Antibody variants against a Bacillaceae anti-sigma factor antagonist

Target, the anti-sigma factor antagonist: MEMRQGAICTLTWTEDITLNNVESFRQALEQLLTERADQLIVNMEAVSYINSAGLGMIADSVMAARARQKELVVAGVKGSLAEIFHIVKFSSFIKLFATEKEAIDYFSGE

Starting antibody Fv, each chain numbered sequentially: VH: QVQLVQSGAEVKKPGASVKVSCKAFGYNFNFYGWHWVRQAPGQGLEWVGWIFPVIGATNYAQKFQGRVTMTRDTSISTAYMELSRLRSDDTAVYYCARDSDNSDAFAIWGQGTMVTVSS VL: DIQMTQSPSSVSASVGDRVTIACRASESIGDGLNWYQQRPGKAPQLLIYAASELWSGVPSRFSGSGSGTDFTLTINSLQPEDFATYYCQQAGIYGSTFGGGTKLEIK

Co-folded model of the target and the binder:
Amino acid sequence: MEMRQGAICTLTWTEDITLNNVESFRQALEQLLTERADQLIVNMEAVSYINSAGLGMIADSVMAARARQKELVVAGVKGSLAEIFHIVKFSSFIKLFATEKEAIDYFSGE
Amino acid sequence: QVQLVQSGAEVKKPGASVKVSCKAFGYNFNFYGWHWVRQAPGQGLEWVGWIFPVIGATNYAQKFQGRVTMTRDTSISTAYMELSRLRSDDTAVYYCARDSDNSDAFAIWGQGTMVTVSS
Amino acid sequence: DIQMTQSPSSVSASVGDRVTIACRASESIGDGLNWYQQRPGKAPQLLIYAASELWSGVPSRFSGSGSGTDFTLTINSLQPEDFATYYCQQAGIYGSTFGGGTKLEIK
């Protein structure tokens, strides 16, 4: 995982989210929520699968961000990951972007 | 430590509806997918569908599309399955199950609810 | 839907025997196959997930193997408590299907 700080804080996750790393993913999302930035990105471009626990953690993190007057969006949502997010109807719940650039443009008002 | 407790047995006539509940104890209800699986007497396991409680998203097996509705009440950690236009071949034990942290395997099962449909 | 074909439908065996049960998916499911044991009158219990991973508390005489379309469950040195019905399952966000079951009976 990698975390980049600035006016926008970005967590980059590089592995499929399964048993082996789902607790590490939870801890990374908690760390992202404590960053000073109010505009948060989870970049999942290297991820092709996420289990139901990982989806729940994203959903909880979105709600926790809103409770703290922050916004969390997910970038890199394409291919099989986009299909998974469609099945669980995440697009009706949070902002999803195919690329990190699109998520950054969203926060910049472009 | 984690326990799923289902509502009691039901006897219904053809054409009626049934709603089965599954209450979760000892963990965060919102994090996991909740599945319903049925088993007719002497028969195998048949997946009915699942619900993702945090947003209420559902996915149903094609066979049940249009007859099943899955809902939840997050305030009491309870999932529901309602099956309508019942017929005698819907007679089965209906299980709720939670998927696992790791592989979408069903690690935790309710005790089952017998639904009998007879004319 | 992915079809799961399980064979044999029943097996007669004695305590101490080795038994293998096969499961075939209609298309590749990678290692996304789970095995369950169901004793009469009880809910199913998870034995193996991800084709070969033993669930917590499951005895080591159970093992799973395979990937893609062809999978097996092996029970080494059967014990009296192992006489039950066994189901394979593919599962995921897209949905789930179970095999037809294999009833393991005492000879």
């Amino acid at each position: 995982m990698e975390m980049r700080q600035g006016a926008i804080c970005t967590l980059t996750w590089t592995e499929d989210i399964t048993l082996n790393n789902v607790e590490s993913f939870r801890q990374a999302l908690e760390q992202l929520l404590t960053e000073r930035a109010d505009q948060l990105i989870v970049n999942m471009e290297a991820v092709s699968y996420i289990n139901s626990a990982g989806l729940g953690m994203i959903a909880d993190s979105v709600m926790a961000a809103r409770a703290r007057q922050k916004e969390l969006v997910v970038a890199g949502v394409k291919g099989s990951l986009a299909e998974i997010f469609h099945i669980v109807k995440f697009s009706s719940f949070i902002k999803l972007f195919a690329t990190e650039k699109e998520a950054i443009d969203y926060f910049s008002g472009e | 430590q984690v326990q799923l407790v289902q509502s009691g047995a039901e006897v219904k006539k053809p054409g009626a509806s049934v709603k089965v509940s599954c209450k979760a104890f000892g963990y965060n209800f919102n994090f996991y997918g909740w599945h319903w699986v049925r088993q007719a007497p002497g028969q195998g396991l048949e997946w009915v569908g699942w619900i993702f409680p945090v947003i209420g998203a559902t996915n149903y097996a094609q066979k049940f599309q249009g007859r099943v509705t899955m809902t939840r009440d997050t305030s009491i950690s309870t999932a529901y399955m309602e099956l309508s236009r019942l017929r005698s071949d819907d007679t089965a034990v209906y299980y709720c199950a939670r998927d696992s942290d790791n592989s979408d395997a069903f690690a935790i099962w309710g005790q089952g609810t017998m639904v009998t449909v007879s004319s | 839907d992915i079809q799961m074909t399980q064979s044999p439908s029943s097996v007669s065996a004695s305590v101490g025997d080795r038994v293998t049960i096969a499961c075939r998916a209609s298309e590749s499911i990678g290692d996304g196959l789970n095995w369950y044991q169901q004793r009469p009158g009880k809910a199913p219990q998870l034995l193996i997930y991800a084709a070969s991973e033993l669930w917590s508390g499951v005895p080591s005489r159970f093992s799973g193997s395979g990937s893609g379309t062809d999978f097996t469950l092996t029970i080494n040195s059967l014990q009296p408590e192992d006489f039950a019905t066994y189901y394979c399952q593919q599962a995921g966000i897209y949905g789930s299907t179970f095999g037809g079951g294999t009833k393991l009976e005492i000879k």

All structures and binding effects here are computed, and it would take experiments to confirm them.

1. What does replacing Y with D at light-chain position 94 do? Prediction: The variant ranks lower than the start, which remains the working design. An aromatic ring gives way to a short, charged side chain, but neither complex is modelled reliably enough for contacts to explain the result.

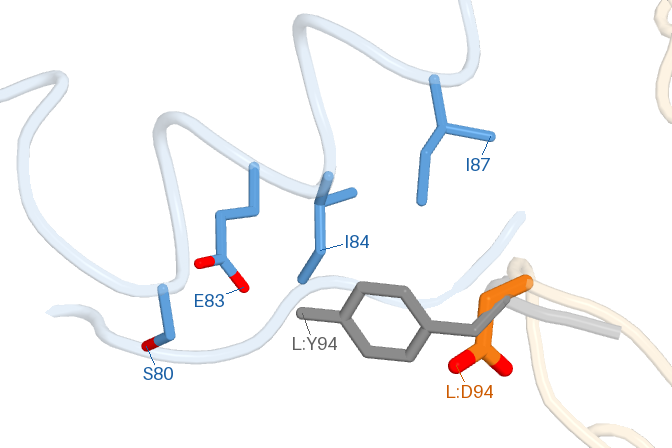
Light-chain Y to D at position 94, with the old side chain gray, the new one orange, and target S80, E83, I84 and I87 blue. Only one of the repeated predictions is pictured each time, with dashes for its possible hydrogen bonds; the text goes by what most predictions agree on, which may be fewer bonds.

2. How does D to E at heavy-chain position 101 fare? Prediction: Predicted binding is essentially unchanged. The replacement keeps the negative charge and adds one carbon of reach. The antibody's placement on the target is uncertain either way, and D stays.

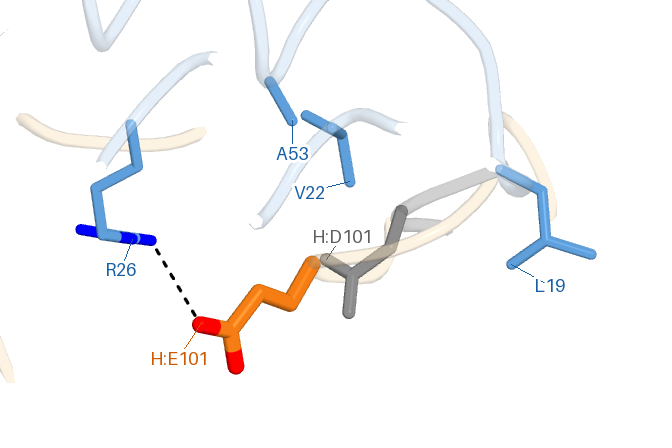
Heavy-chain D to E at position 101, with target L19, V22, R26 and A53.

3. What about Y to F at light-chain position 94? Prediction: The ranking is about the same, so Y stays. There is still no dependable model of the contacts. Since F is tolerated where D is not, the ring may matter more than its hydroxyl.

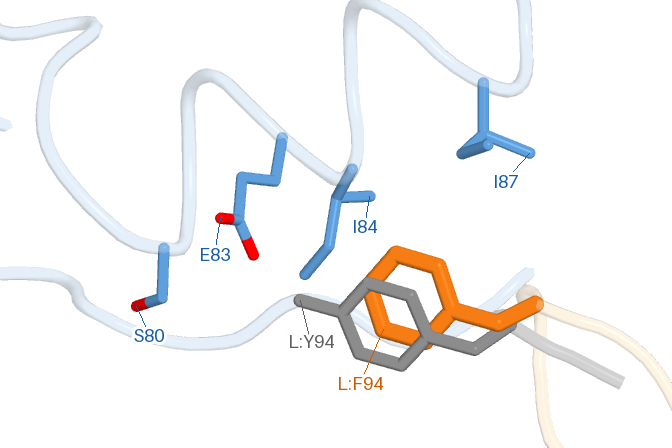
Light-chain Y to F at position 94, with target S80, E83, I84 and I87.

4. What follows from F to S at heavy-chain position 52? Prediction: Predicted affinity decreases, and F is retained. Losing a large hydrophobic surface is a plausible cause, though neither structure is certain enough to show what that surface meets.

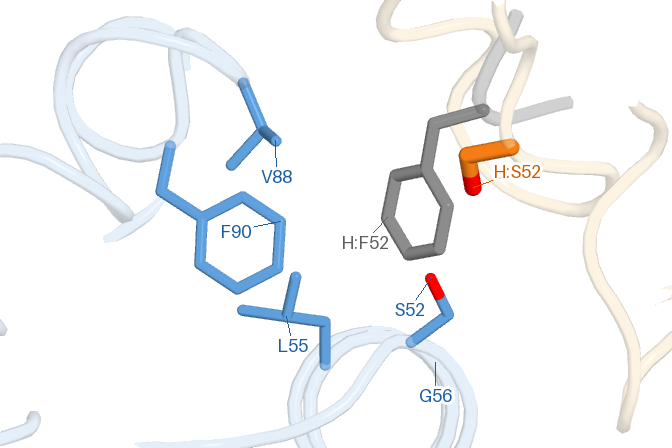
Heavy-chain F to S at position 52, with target L55, G56, V88 and F90.

5. How does D to V at heavy-chain position 99 compare? Prediction: Predicted binding is greatly improved, and this variant becomes the working design. The complex is now modelled with confidence, with the valine in CDR-H3 just grazing target S52. So slight a contact suggests that the benefit comes mainly from removing a charge that is costly to bury, or from a change in loop shape.

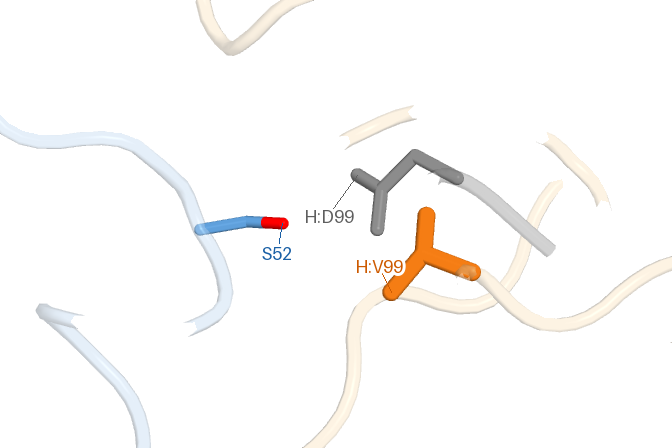
Heavy-chain D to V at position 99, with target S52.

6. What is the effect of I to S at light-chain position 93? Prediction: The variant ranks far lower and is set aside. In CDR-L3, the isoleucine rests against target S52, L55, I84, I87 and V88, a largely hydrophobic patch. With serine, the antibody no longer has a reliable placement, probably because a small polar group cannot cover that surface.

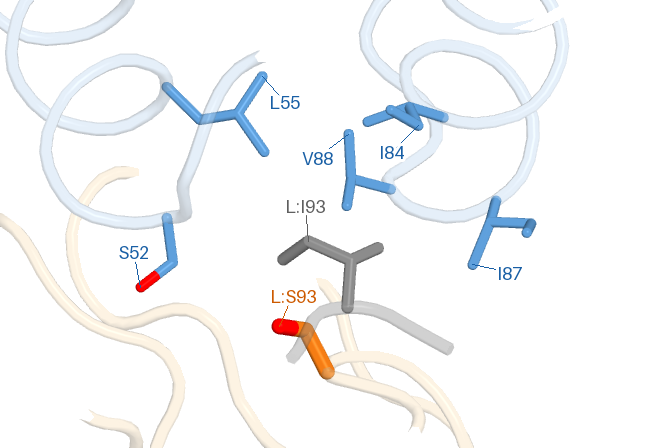
Light-chain I to S at position 93, with target S52, L55, I84, I87 and V88.

7. What happens with D to Q at heavy-chain position 104? Prediction: Predicted affinity decreases sharply, so D stays. This CDR-H3 aspartate hydrogen-bonds to both the backbone and the side chain of target S52, whereas the glutamine variant yields no trustworthy complex. Glutamine is longer and neutral, and likely cannot reproduce that arrangement.

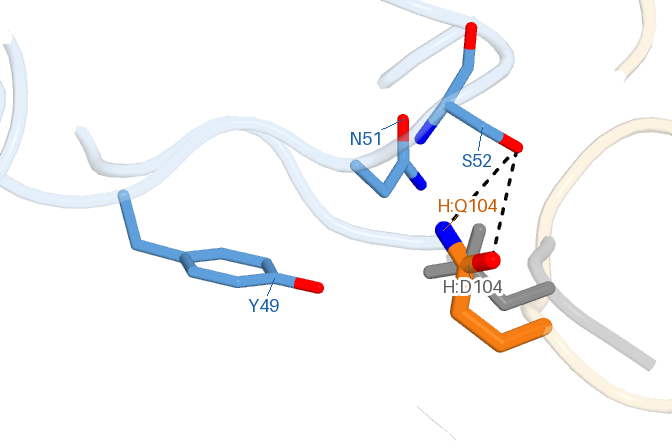
Heavy-chain D to Q at position 104, with target Y49, N51 and S52.

8. Where does Y to N at light-chain position 94 rank? Prediction: It ranks lower than the working design. The CDR-L3 tyrosine lies against E83, I84 and I87 on a target helix. Asparagine only brushes I87, and light-chain I93 also loses target V88. Together with the D and F variants, this points to a need for an aromatic ring.

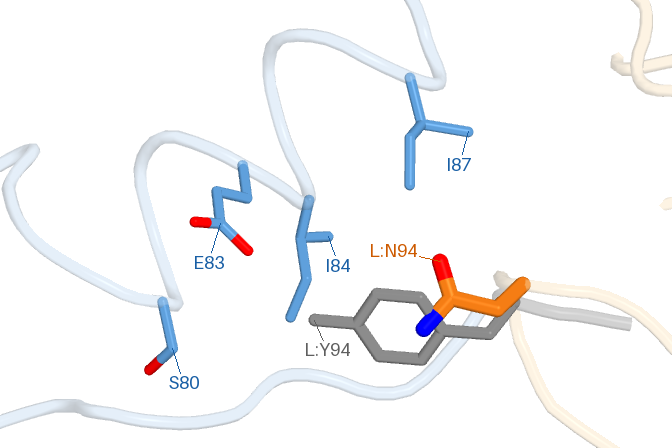
Light-chain Y to N at position 94, with target S80, E83, I84 and I87.

9. What does F to L at heavy-chain position 52 do? Prediction: Predicted binding is greatly reduced. Leucine keeps this CDR-H2 residue's contacts with target L55, G56 and F90 but misses V88. Heavy-chain W50, V54 and A57 also lose target I87, F93 and K89, respectively. As serine ranks lower too, the ring seems to help seat the whole loop, and it stays.

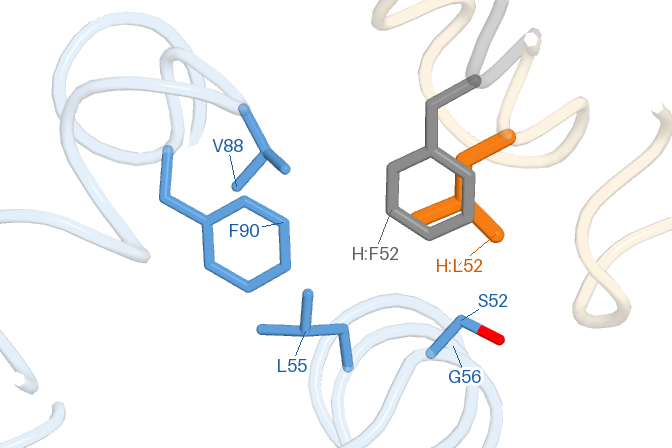
Heavy-chain F to L at position 52, with target L55, G56, V88 and F90.

10. How does N to L at heavy-chain position 102 fare? Prediction: Predicted affinity decreases, so N remains in CDR-H3. Both residues meet target L19 and hydrogen-bond through their backbone to target N51. Leucine adds contact with target V22, but light-chain I93 loses target V88. The local gain may come at the cost of a poorer fit elsewhere.

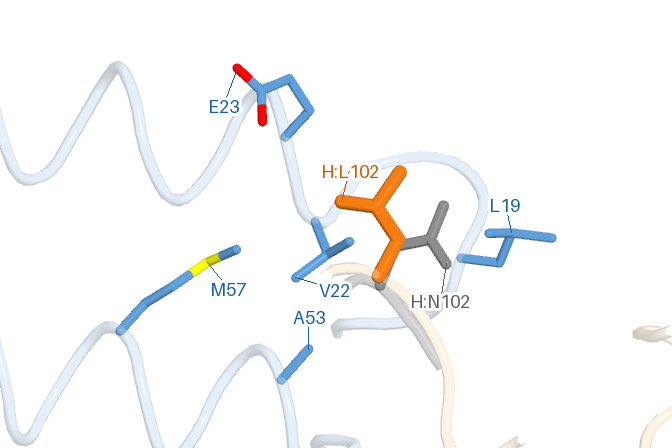
Heavy-chain N to L at position 102, with target L19, V22, E23, A53 and M57.

11. What comes of V to E at heavy-chain position 54? Prediction: The variant ranks far lower and is dropped. The CDR-H2 valine sits against target F93, while glutamate lies by target A59, D60 and M63, bringing its negative charge close to that of D60. Heavy-chain A57 loses target K89, and light-chain I93 loses target V88. Charge repulsion and lost packing probably both contribute.

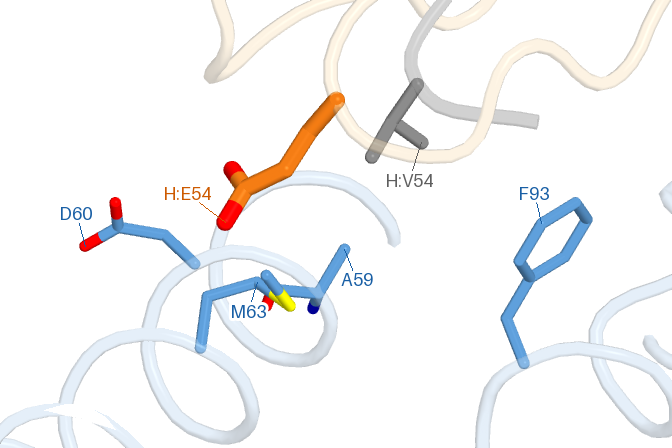
Heavy-chain V to E at position 54, with target A59, D60, M63 and F93.

12. What about N to L at heavy-chain position 30? Prediction: Predicted affinity increases, and the replacement joins heavy-chain V99 in the working design. Neither residue at this CDR-H1 position makes a consistent contact with the target, so the contacts leave the gain unexplained.

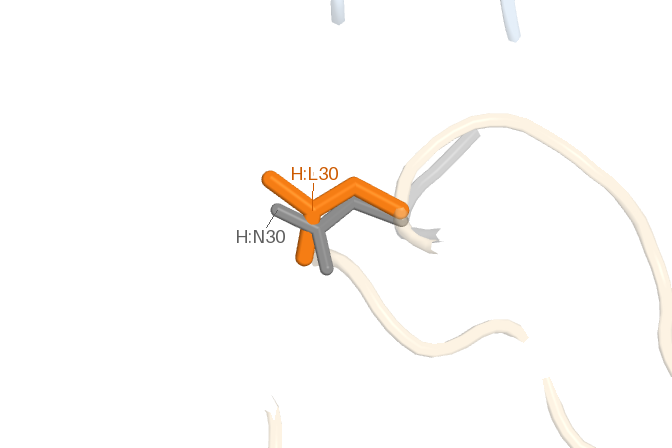
Heavy-chain N to L at position 30, with no target residue near enough to draw.

13. What is the effect of E to N at light-chain position 53? Prediction: Predicted binding is about the same, and E stays. The CDR-L2 glutamate has no persistent target contact, and asparagine only skims target L19, as might be expected at the rim of an interface.

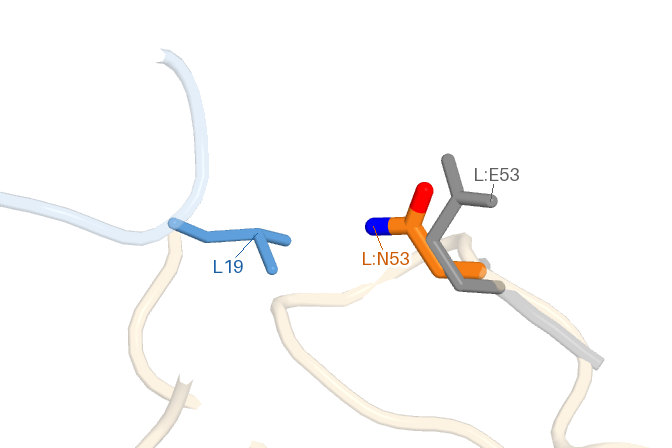
Light-chain E to N at position 53, with target L19.

14. Where does G to F at heavy-chain position 33 rank? Prediction: It ranks higher and is carried into the working design. Glycine makes no stable target contact from this CDR-H1 site, whereas the ring reaches target S52, L55 and V88. Heavy-chain F52 meanwhile trades target L55 for A59. The new side chain appears to fill vacant space over the hydrophobic patch.

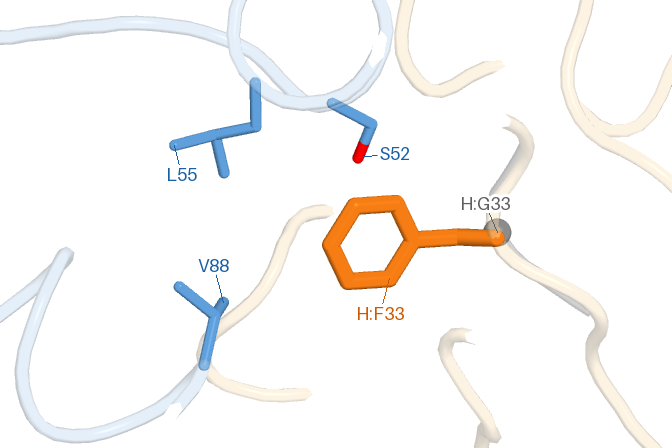
Heavy-chain G to F at position 33, with target S52, L55 and V88.

15. What happens with F to S at heavy-chain position 31? Prediction: Predicted affinity is effectively unchanged, so F stays. The CDR-H1 ring covers target G56, A59, D60 and M63, while serine keeps G56 and hydrogen-bonds to D60. Heavy-chain L30 and V54 pick up target M63, although heavy-chain F52 loses target A59. The new contacts may offset the lost ones.

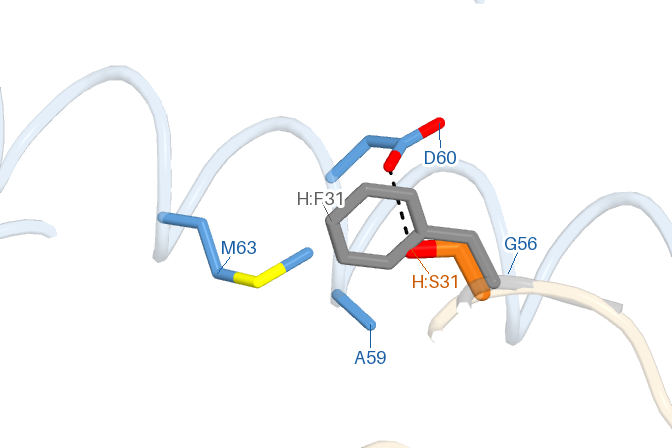
Heavy-chain F to S at position 31, with target G56, A59, D60 and M63.

16. How does Y to L at light-chain position 49 compare? Prediction: The variant ranks about level with the working design, which keeps Y. Either side chain at this framework position leans on target L19, suggesting that a nonpolar surface is enough here.

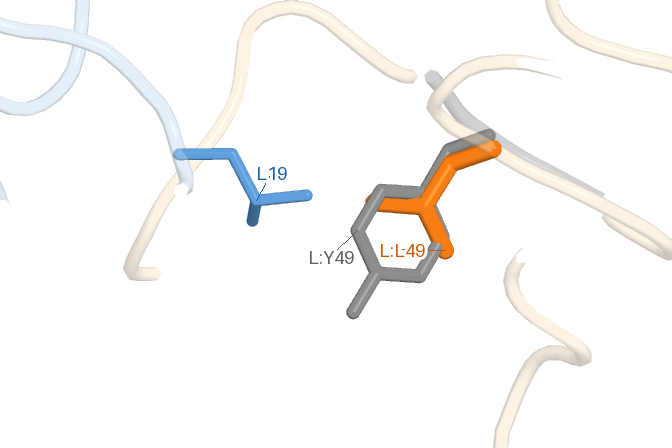
Light-chain Y to L at position 49, with target L19.

17. What does E to N at light-chain position 53 do with heavy-chain F33 in place? Prediction: Once again, predicted binding is essentially unchanged, and E stays. Both residues now make only glancing contact with target L19, so the charge seems to matter little.

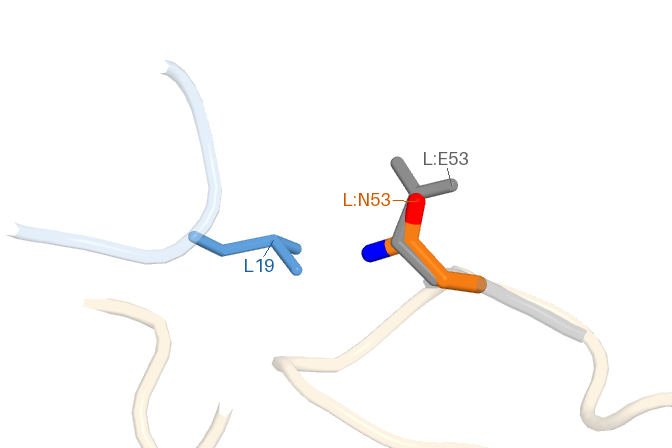
Light-chain E to N at position 53, with target L19.

The best design overall ranks far higher than the start. It carries three heavy-chain replacements: N to L at position 30, G to F at position 33 and D to V at position 99.

Its sequence: VH: QVQLVQSGAEVKKPGASVKVSCKAFGYNFLFYFWHWVRQAPGQGLEWVGWIFPVIGATNYAQKFQGRVTMTRDTSISTAYMELSRLRSDDTAVYYCARVSDNSDAFAIWGQGTMVTVSS VL: DIQMTQSPSSVSASVGDRVTIACRASESIGDGLNWYQQRPGKAPQLLIYAASELWSGVPSRFSGSGSGTDFTLTINSLQPEDFATYYCQQAGIYGSTFGGGTKLEIK

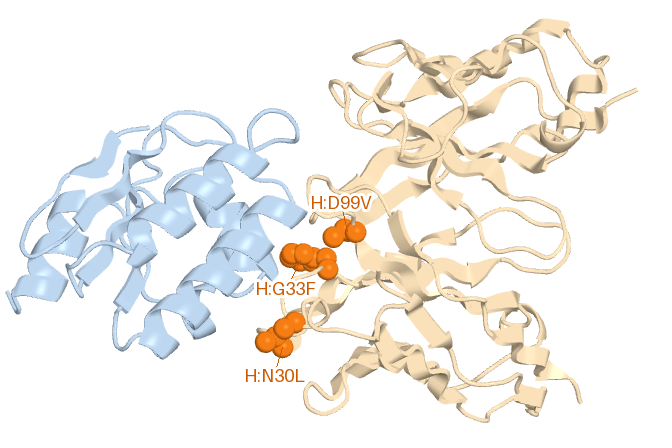
The whole final complex, with the target pale blue, the antibody pale orange, and side chains that differ from the start as orange spheres.

The predictions favor a binder that covers the target's hydrophobic surface around L55, I84, I87, V88, F90 and F93. That means phenylalanine at heavy-chain positions 33 and 52, a nonpolar residue such as valine at heavy-chain 54, isoleucine at light-chain 93 and an aromatic ring at light-chain 94. Heavy-chain W50, I55 and A57 extend this modelled packing, though no variant tests them.

In CDR-H3, the predictions favor short polar side chains at two sites. Heavy-chain D104 hydrogen-bonds to target Y49 and S52, and heavy-chain N102 meets target L19 and N51. Valine is preferred to aspartate at heavy-chain 99, and leucine to asparagine at heavy-chain 30, despite little or no direct contact. Heavy-chain 31 and light-chain 49 and 53 tolerate the replacements tried.

The changes to avoid, on these predictions, are shrinking heavy-chain F52, putting small polar residues at light-chain 93 or 94, swapping heavy-chain D104 or N102 for the bulkier residues tried, and placing a negative charge beside target D60.